Scientist: The target is a bacterial GAF domain-containing protein: MGYSKEDIPDHFMRRWQDYADLMAKAANVPAALVMRVWPEQIEVLVASVSDGNPYDAQEMSDLGTGLYCETVMSTRQMLSVPDALSSPAWAHNPDVALGMVCYLGLPLVWPDDSIFGTVCILDTHAGGFSAAAHTLLQQLKNTIEADFRAIGAPDGDDGHPELASRFEASARAMAGGR

The starting minibinder is: MRKRKLSRREERRVRREAALAALAEWRRRKGPGPLPSALPPEDRREYKRLRREYFRALKAAAQ

Structure prediction before any mutation:
């Protein structure tokens, strides 16, 4: 069974758009993104439709510029940057030029253990994200990675409905509590 | 002669190709730099015009 990072079916693209929109609303942030890496570039694959999001879907940028997502991909671990302006490692990172001083991101790993990219939220307000936002982003990562396993499946496999339902319910509860 | 309508997947591929072409041309003119979204407003508008030009040309060639 072949998987294709380069060729994502439309219904998964629509689903991930819905997830990003819901994630941004739940965490009350201007930006929730799914990023896809290419050999020398990084792509904004999905950008939440939310007030204040400066990122454009399908935009490409060079690797090697010190982006938050590059660290997430190289370490394969969560990156939390509560305030980039108070950290020499992050203060000059290109996302800060967009005002994105607060970052939480997780790696997205393809079934063959290669890096697909990242899923993340960003905010213009420093201070980090709540424990609920951390848990929700982890659920989003898990749901998308389950979708990766379905993407090469010719028998109509549609990911992991229970994970997707849990993410959606958690996100709606978090958004509705505001 | 009617133009062939691209599928959504084909259109995403063309948009990606257009973004890469625009980025390569932008680097040629300006050198390496920040994310296109982080450009100063006038540069960002110019970059977006460039990306749209490449998209239109590549879409037409694919039809």
């Amino acid at each position: 069974m072949g998987y294709s990072k380069e060729d994502i079916p439309d219904h998964f693209m629509r689903r991930w758009q819905d997830y990003a929109d819901l994630m941004a609303k739940a965490a009350n942030v201007p930006a929730a993104l799914v990023m896809r890496v290419w050999p020398e570039q990084i792509e904004v694959l999905v950008a939440s439709v939310s007030d204040g999001n400066p990122y454009d879907a399908q935009e490409m940028s060079d690797l090697g510029t010190g982006l938050y997502c590059e660290t997430v991909m190289s370490t394969r671990q969560m990156l939390s940057v509560p305030d980039a302006l108070s950290s020499p490692a992050w203060a000059h990172n290109p996302d800060v030029a967009l005002g994105m001083v607060c970052y939480l991101g997780l790696p997205l790993v393809w079934p063959d253990d290669s890096i697909f990219g990242t899923v993340c939220i960003l905010d213009t307000h420093a201070g980090g994200f709540s424990a609920a936002a951390h848990t929700l982003l982890q659920q989003l990562k898990n749901t998308i990675e389950a979708d990766f396993r379905a993407i090469g499946a010719p028998d109509g496999d549609d990911g992991h409905p229970e994970l997707a339902s849990r993410f959606e319910a958690s996100a709606r509860a978090m958004a509705g509590g505001r | 002669m009617r133009k062939r309508k691209l599928s959504r997947r084909e259109e995403r591929r063309v948009r990606r190709e257009a973004a890469l072409a625009a980025l390569a041309e932008w680097r040629r003119r300006k050198g390496p730099g920040p994310l296109p979204s982080a450009l100063p407003p006038e540069d960002r508008r110019e970059y977006k015009r460039l990306r749209r030009e490449y998209f239109r040309a590549l879409k037409a060639a694919a039809q």

All structures, and all verdicts on whether binding rises, falls or holds, are computed rather than measured.

Would R15E/R51L tighten or loosen the binder's grip on the target?

Colleague: Loosen it greatly, by prediction, leaving no reliable pose. In the starting binder, Arg15 in helix 1 only grazes target Gln58, while Arg51 in helix 2 forms a salt bridge with target Glu59. Leucine cannot keep that bridge, and glutamate adds negative charge near an acidic surface, so either could be responsible. The starting design remains the template.

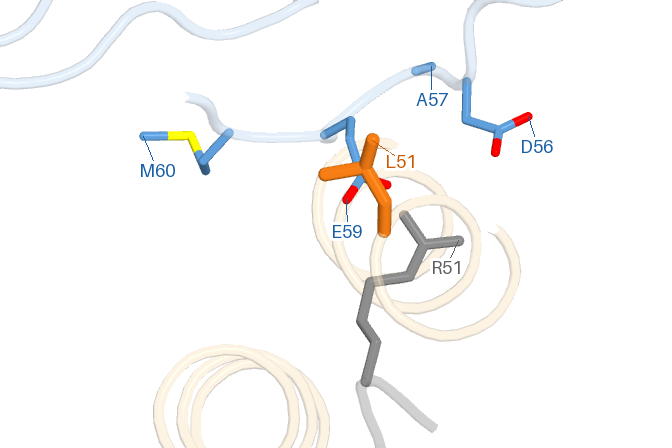
R51L overlaid on the template's pose, with the old side chain gray, the new one orange, and target Asp56, Glu59 and Met60 blue. Only one of the repeated predictions is pictured each time, with dashes for its possible hydrogen bonds; only those that persist from model to model count as bonds in the text.

Scientist: Does R9V leave binding unchanged?

Colleague: No, predicted binding goes up. Binder Arg9, in helix 1, rests against target Asp7 and forms a salt bridge with it. Valine keeps the packing without the bridge, and elsewhere contacts with target Met60 and Ser61 drop away. These losses don't explain the gain, but the bridge appears dispensable. This variant becomes the template.

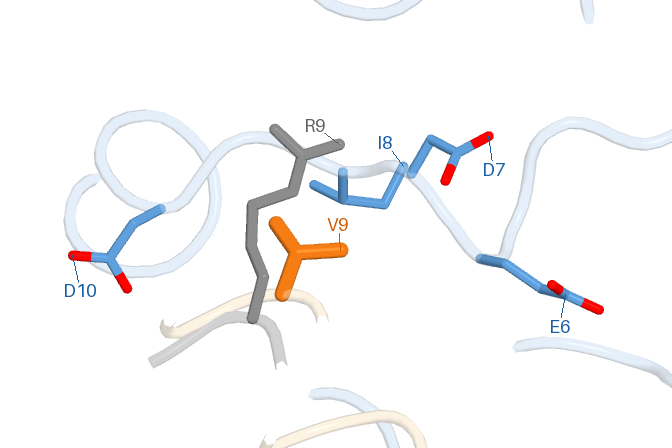
R9V beside target Glu6, Asp7, Ile8 and Asp10.

Scientist: Describe the change in predicted affinity resulting from R15F/R27K.

Colleague: Predicted affinity rises, and both helix 1 mutations are carried forward. Binder Phe15 lies against target Gln58, as the arginine does in the template. Binder Lys27 preserves the salt bridge to target Asp62 and also packs against it. The ring may offer a better packing surface, or the shorter lysine may fit better, but their effects can't be separated.

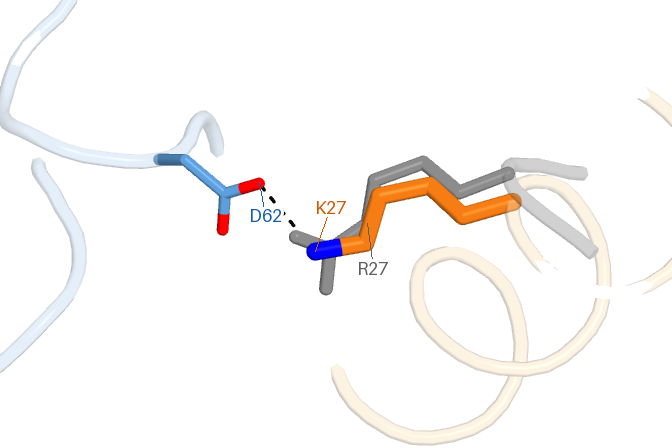
R27K beside target Asp62.

Scientist: Explain what R16D does to binding.

Colleague: It is predicted to impair binding severely, and no dependable pose emerges. Binder Arg16, in helix 1, lies against target Trp38 and Met60 and hydrogen-bonds to the backbone of target Glu6. It also sits near the target's Arg36, so an acid might look attractive. However, aspartate is probably too short for that packing, and its side chain cannot donate the hydrogen bond.

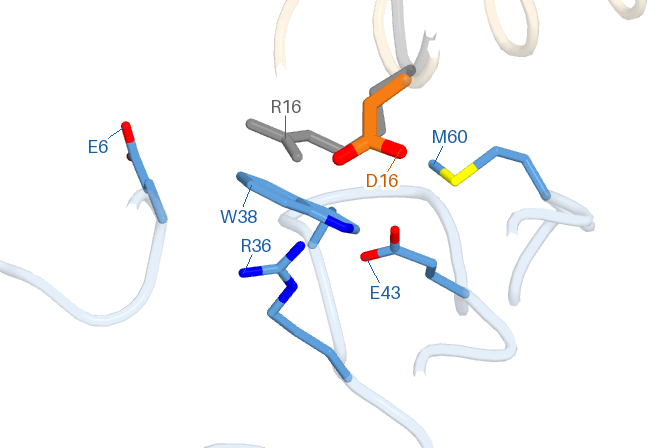
R16D overlaid on the template's pose, with target Glu6, Arg36, Trp38, Glu43 and Met60.

Scientist: Would A19T/K27E/Y47F tighten or loosen the grip?

Colleague: Loosen it sharply, the prediction says, with no convincing placement. In the template, binder Ala19 touches target Met60, binder Lys27 pairs with target Asp62, and binder Tyr47 only brushes target Glu59. Setting glutamate opposite an aspartate is a plausible cause, though the branched threonine or the missing tyrosine hydroxyl may contribute. None is kept.

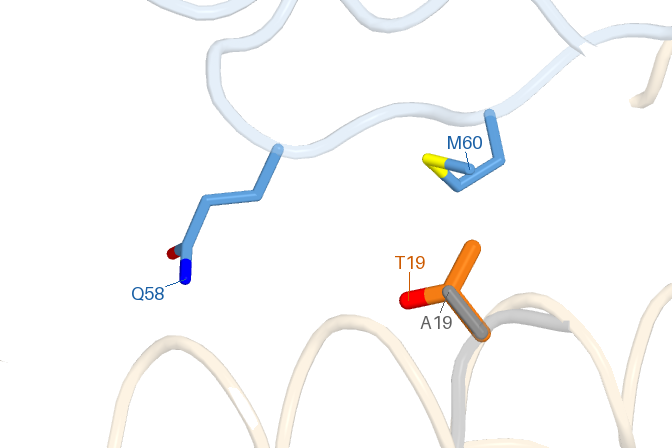
A19T overlaid on the template's pose, with target Gln58 and Met60.

Scientist: Does F15R/L23I/L35F leave binding unchanged?

Colleague: No, modelled binding goes down. Binder Arg15 still meets target Gln58, and binder Ile23 extends its position's contacts from target Ser61 to Gln41, Met60 and Asp62. In the binder's loop, Leu35 touches target Leu67 and Pro94, whereas Phe35 reaches a broader patch including target Met35, Ile42, Val44 and Tyr55. But the salt bridges from binder Lys27 and Arg51 disappear, which may outweigh the extra packing. The template stays.

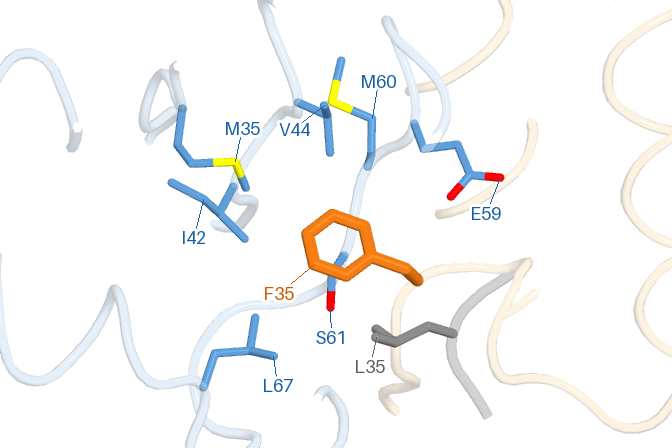
L35F among target Met35, Ile42, Val44, Glu59, Met60, Ser61 and Leu67.

Scientist: How does predicted affinity change with A19S/G33P/S37V?

Colleague: It rises, making this variant the template. In the binder's loop, Ser37 only skims the target, while Val37 packs against target Asp56, Glu59 and Leu98. Binder Ser19 keeps alanine's contact with target Met60. Neither glycine nor proline at binder position 33 makes a lasting contact, though proline may stiffen the loop. A better-seated loop is a reasonable inference, but no single mutation can take the credit.

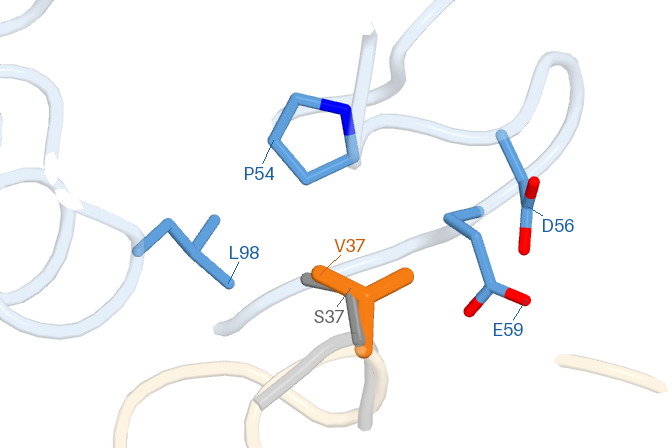
S37V beside target Pro54, Asp56, Glu59 and Leu98.

Scientist: Explain what R12S does to binding.

Colleague: It greatly impairs predicted binding. Binder Arg12, in helix 1, forms a salt bridge with target Asp10 and leans on target Met13. Serine does neither and makes only glancing contact with target Gln58. It seems to lack the charge and reach this site calls for.

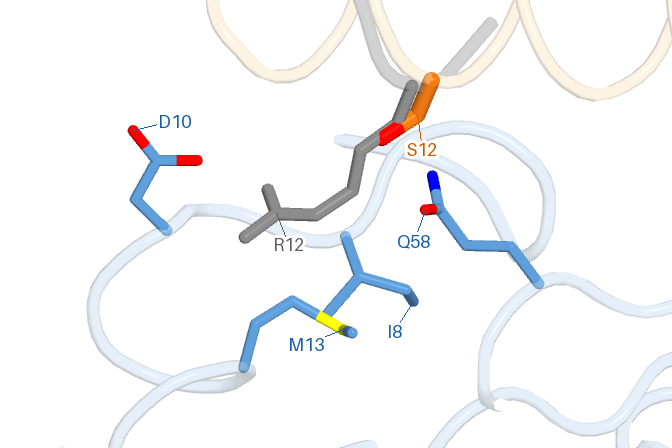
R12S with target Ile8, Asp10, Met13 and Gln58.

Scientist: Would R44E tighten or loosen the hold on the target?

Colleague: It is expected to loosen it a great deal. Binder Arg44, in helix 2, bridges to target Asp56 and Glu59. With glutamate there, the binder is modelled in a different pose, where its Glu44 hydrogen-bonds to target Ser87. Repulsion from those acids probably disfavors the original arrangement.

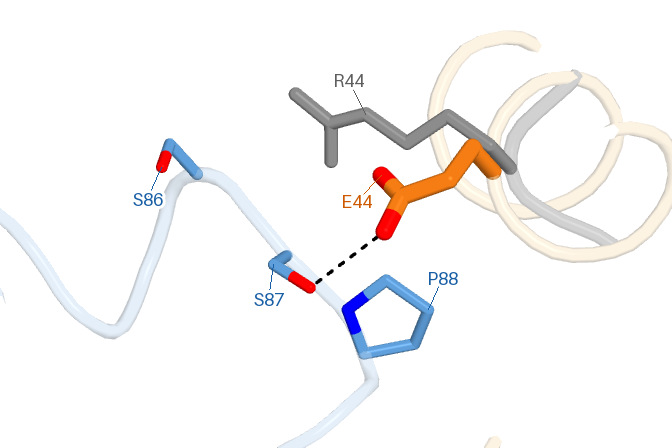
R44E with target Ser86, Ser87 and Pro88, the template overlaid on the variant's pose.

Scientist: Does F15T/L20D/P36H leave binding unchanged?

Colleague: No, computed binding goes far down. In the template, binder Phe15 meets target Gln58, binder Leu20 meets target Gln41 and Met60, and binder Pro36 meets target Ser61. The variant sits differently, with its Thr15 and Asp20 hardly engaged and its His36 against target Thr124 and His125. Placing a charge where leucine covers a methionine could be costly, although the other mutations may share the blame.

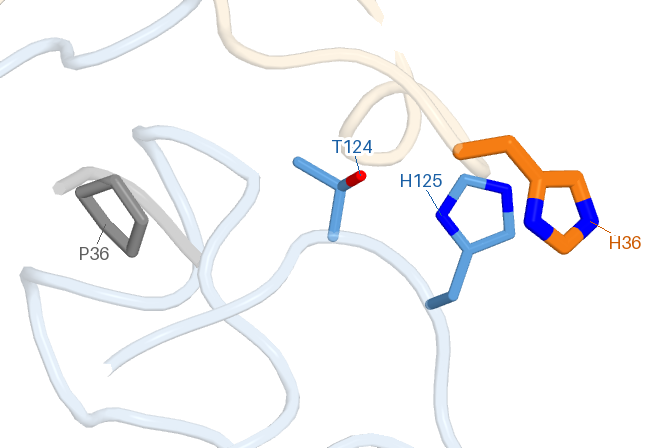
P36H with target Thr124 and His125, the template overlaid on the variant's pose.

Scientist: Describe the change in predicted affinity from R16E/L35K.

Colleague: Predicted affinity falls steeply, and the pose becomes uncertain. Binder Arg16 otherwise covers target Trp38 and Met60, and binder Leu35 nestles among target Leu67, Pro94 and Leu98. Lysine would bring a charge into that nonpolar patch. An acid at position 16 again accompanies a large loss, though here its share is unknown.

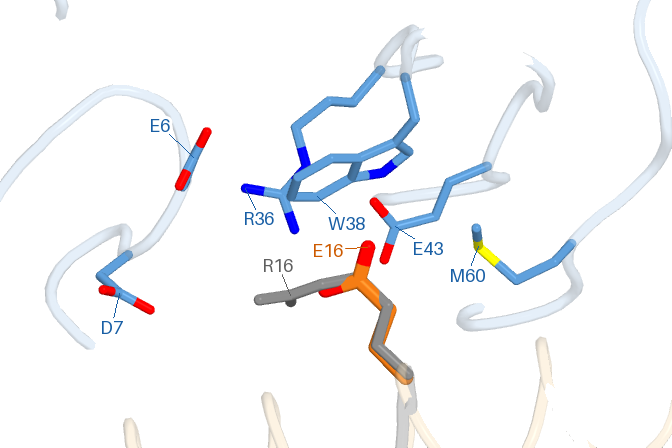
R16E overlaid on the template's pose, with target Glu6, Arg36, Trp38, Glu43 and Met60.

Scientist: What does V37R do to binding?

Colleague: It leaves predicted binding about the same. Like valine, binder Arg37 touches target Glu59 and Leu98, and it adds a salt bridge to target Asp95 and a backbone hydrogen bond to target Glu59. Meanwhile binder Leu35 and Ala38 lose target Leu98, and binder Arg51 loses its salt bridge. The gains and losses may cancel, and the template keeps valine.

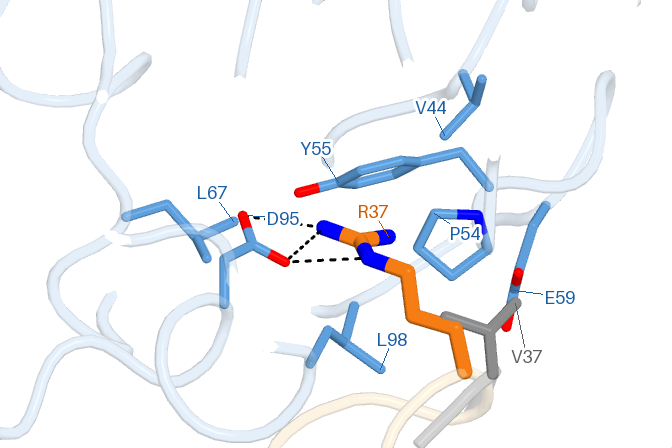
V37R among target Tyr55, Glu59, Leu67, Asp95 and Leu98.

Scientist: Would R13I tighten or loosen the grip?

Colleague: Loosen it markedly, according to the prediction. Binder Arg13, in helix 1, forms a salt bridge with target Asp7, which isoleucine cannot do, and the variant has no trustworthy pose. With valine already at binder position 9, Arg13 may be the main remaining charge partner for that aspartate.

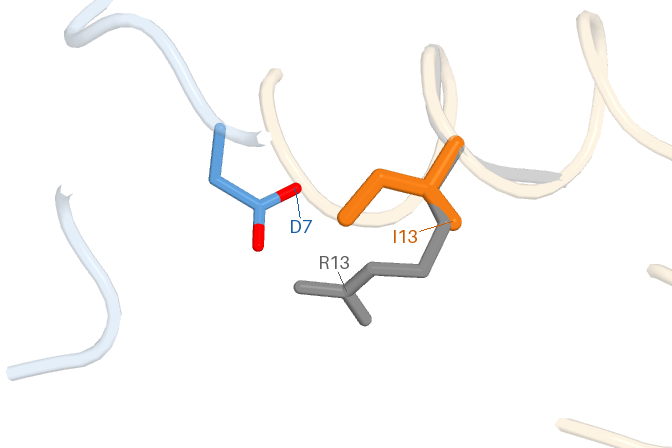
R13I overlaid on the template's pose, with target Asp7.

Scientist: Does R12M leave binding unchanged?

Colleague: No, predicted binding drops heavily, with no well-defined complex. Methionine is long and might mimic binder Arg12 in packing against target Met13, but it cannot form the salt bridge to target Asp10. Since serine also fares badly here, the positive charge probably matters, and length alone seems insufficient.

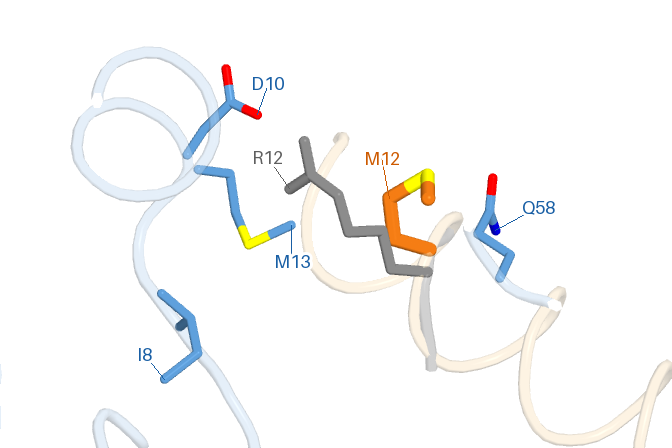
R12M overlaid on the template's pose, with target Ile8, Asp10, Met13 and Gln58.

Scientist: Describe how predicted affinity responds to S19F.

Colleague: It falls a long way. Binder Ser19, in helix 1, sits against target Met60. Phenylalanine might seem a natural partner for methionine, yet the binder shifts to another pose in which the ring has no consistent target contact. The likely reading is that this spot has room for alanine or serine but not a bulky ring.

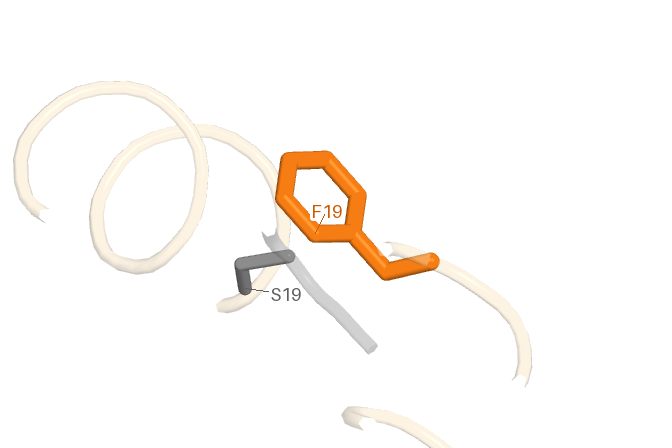
S19F, with the template overlaid on the variant's pose and no target residue near enough to draw.

Scientist: Explain what R12I/F15S/R44Y does to binding.

Colleague: It strongly impairs modelled binding, and no clear pose is found. The mutations remove the charges that binder Arg12 offers target Asp10 and binder Arg44 offers target Asp56 and Glu59, along with the ring against target Gln58. The loss fits the single mutations at positions 12 and 44, but says little about position 15 itself.

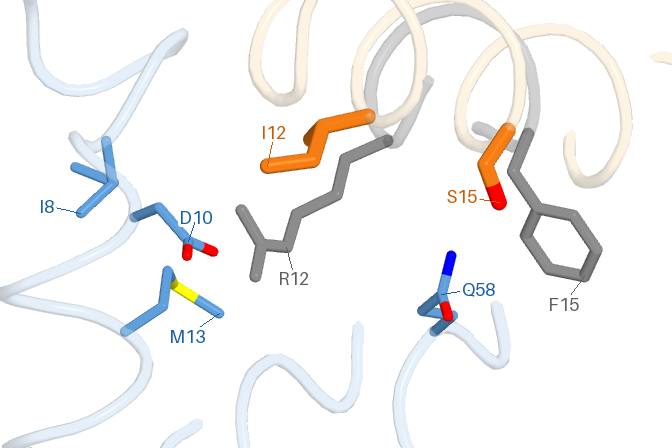
R12I/F15S overlaid on the template's pose, with target Ile8, Asp10, Met13 and Gln58.

Scientist: Would F15V/L23M/R51Q tighten or loosen the grip?

Colleague: Loosen it drastically, by prediction, leaving the placement unresolved. Binder Leu23 only skirts target Gln41, Met60 and Asp62, so the likelier costs are shrinking binder Phe15 beside target Gln58 and losing binder Arg51's salt bridge to target Glu59. Neither is isolated, and V37R loses that bridge with little net effect, so the cause remains open.

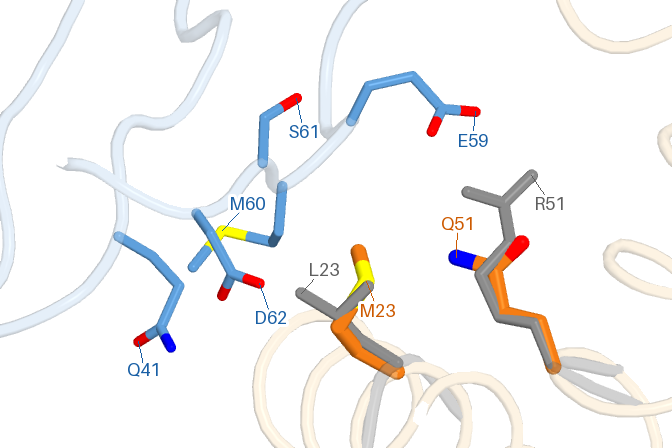
L23M/R51Q overlaid on the template's pose, with target Gln41, Glu59, Met60, Ser61 and Asp62.

Scientist: Which design ranks best overall?

Colleague: The template carrying R9V/R15F/A19S/R27K/G33P/S37V. It is predicted to bind far better than the start, with a confidently modelled interface: MRKRKLSRVEERRVFREASLAALAEWKRRKGPPPLPVALPPEDRREYKRLRREYFRALKAAAQ

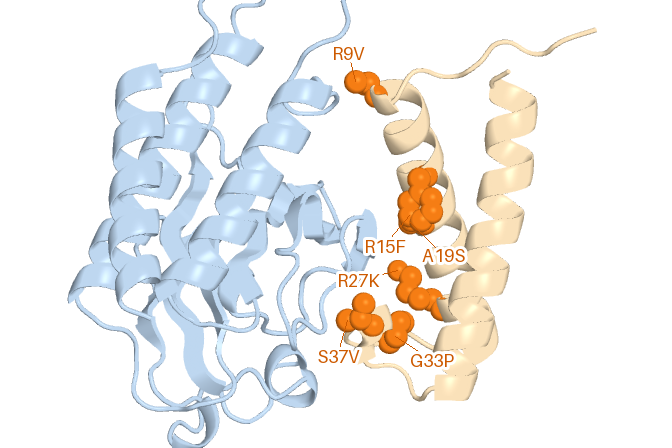
The whole final complex, with the target pale blue, the binder pale orange, and side chains that differ from the start as orange spheres.

Scientist: What does this target want from a binder?

Colleague: The predictions favor positive side chains facing its acids: binder Arg12 at target Asp10, binder Arg13 at target Asp7, and binder Arg44 at target Asp56 and Glu59. They also favor binder Arg16 over an acid against target Trp38 and Met60, despite the nearby like charge. Single mutations support each of these. Binder Lys27 at target Asp62 and binder Arg51 at target Glu59 fit the pattern, though their evidence comes from combined mutations.

For packing, the best-ranked binder uses Val9 at target Asp7, Phe15 at target Gln58, and a small residue at position 19 with Leu20 at target Met60. Its loop sets Leu35 and Val37 against the patch around target Leu98, with arginine tolerated at position 37.

The predictions argue against acids at binder positions 16 and 44, uncharged replacements at 12 and 13, and bulk at 19. They also suggest caution with added packing that comes at the expense of existing salt bridges.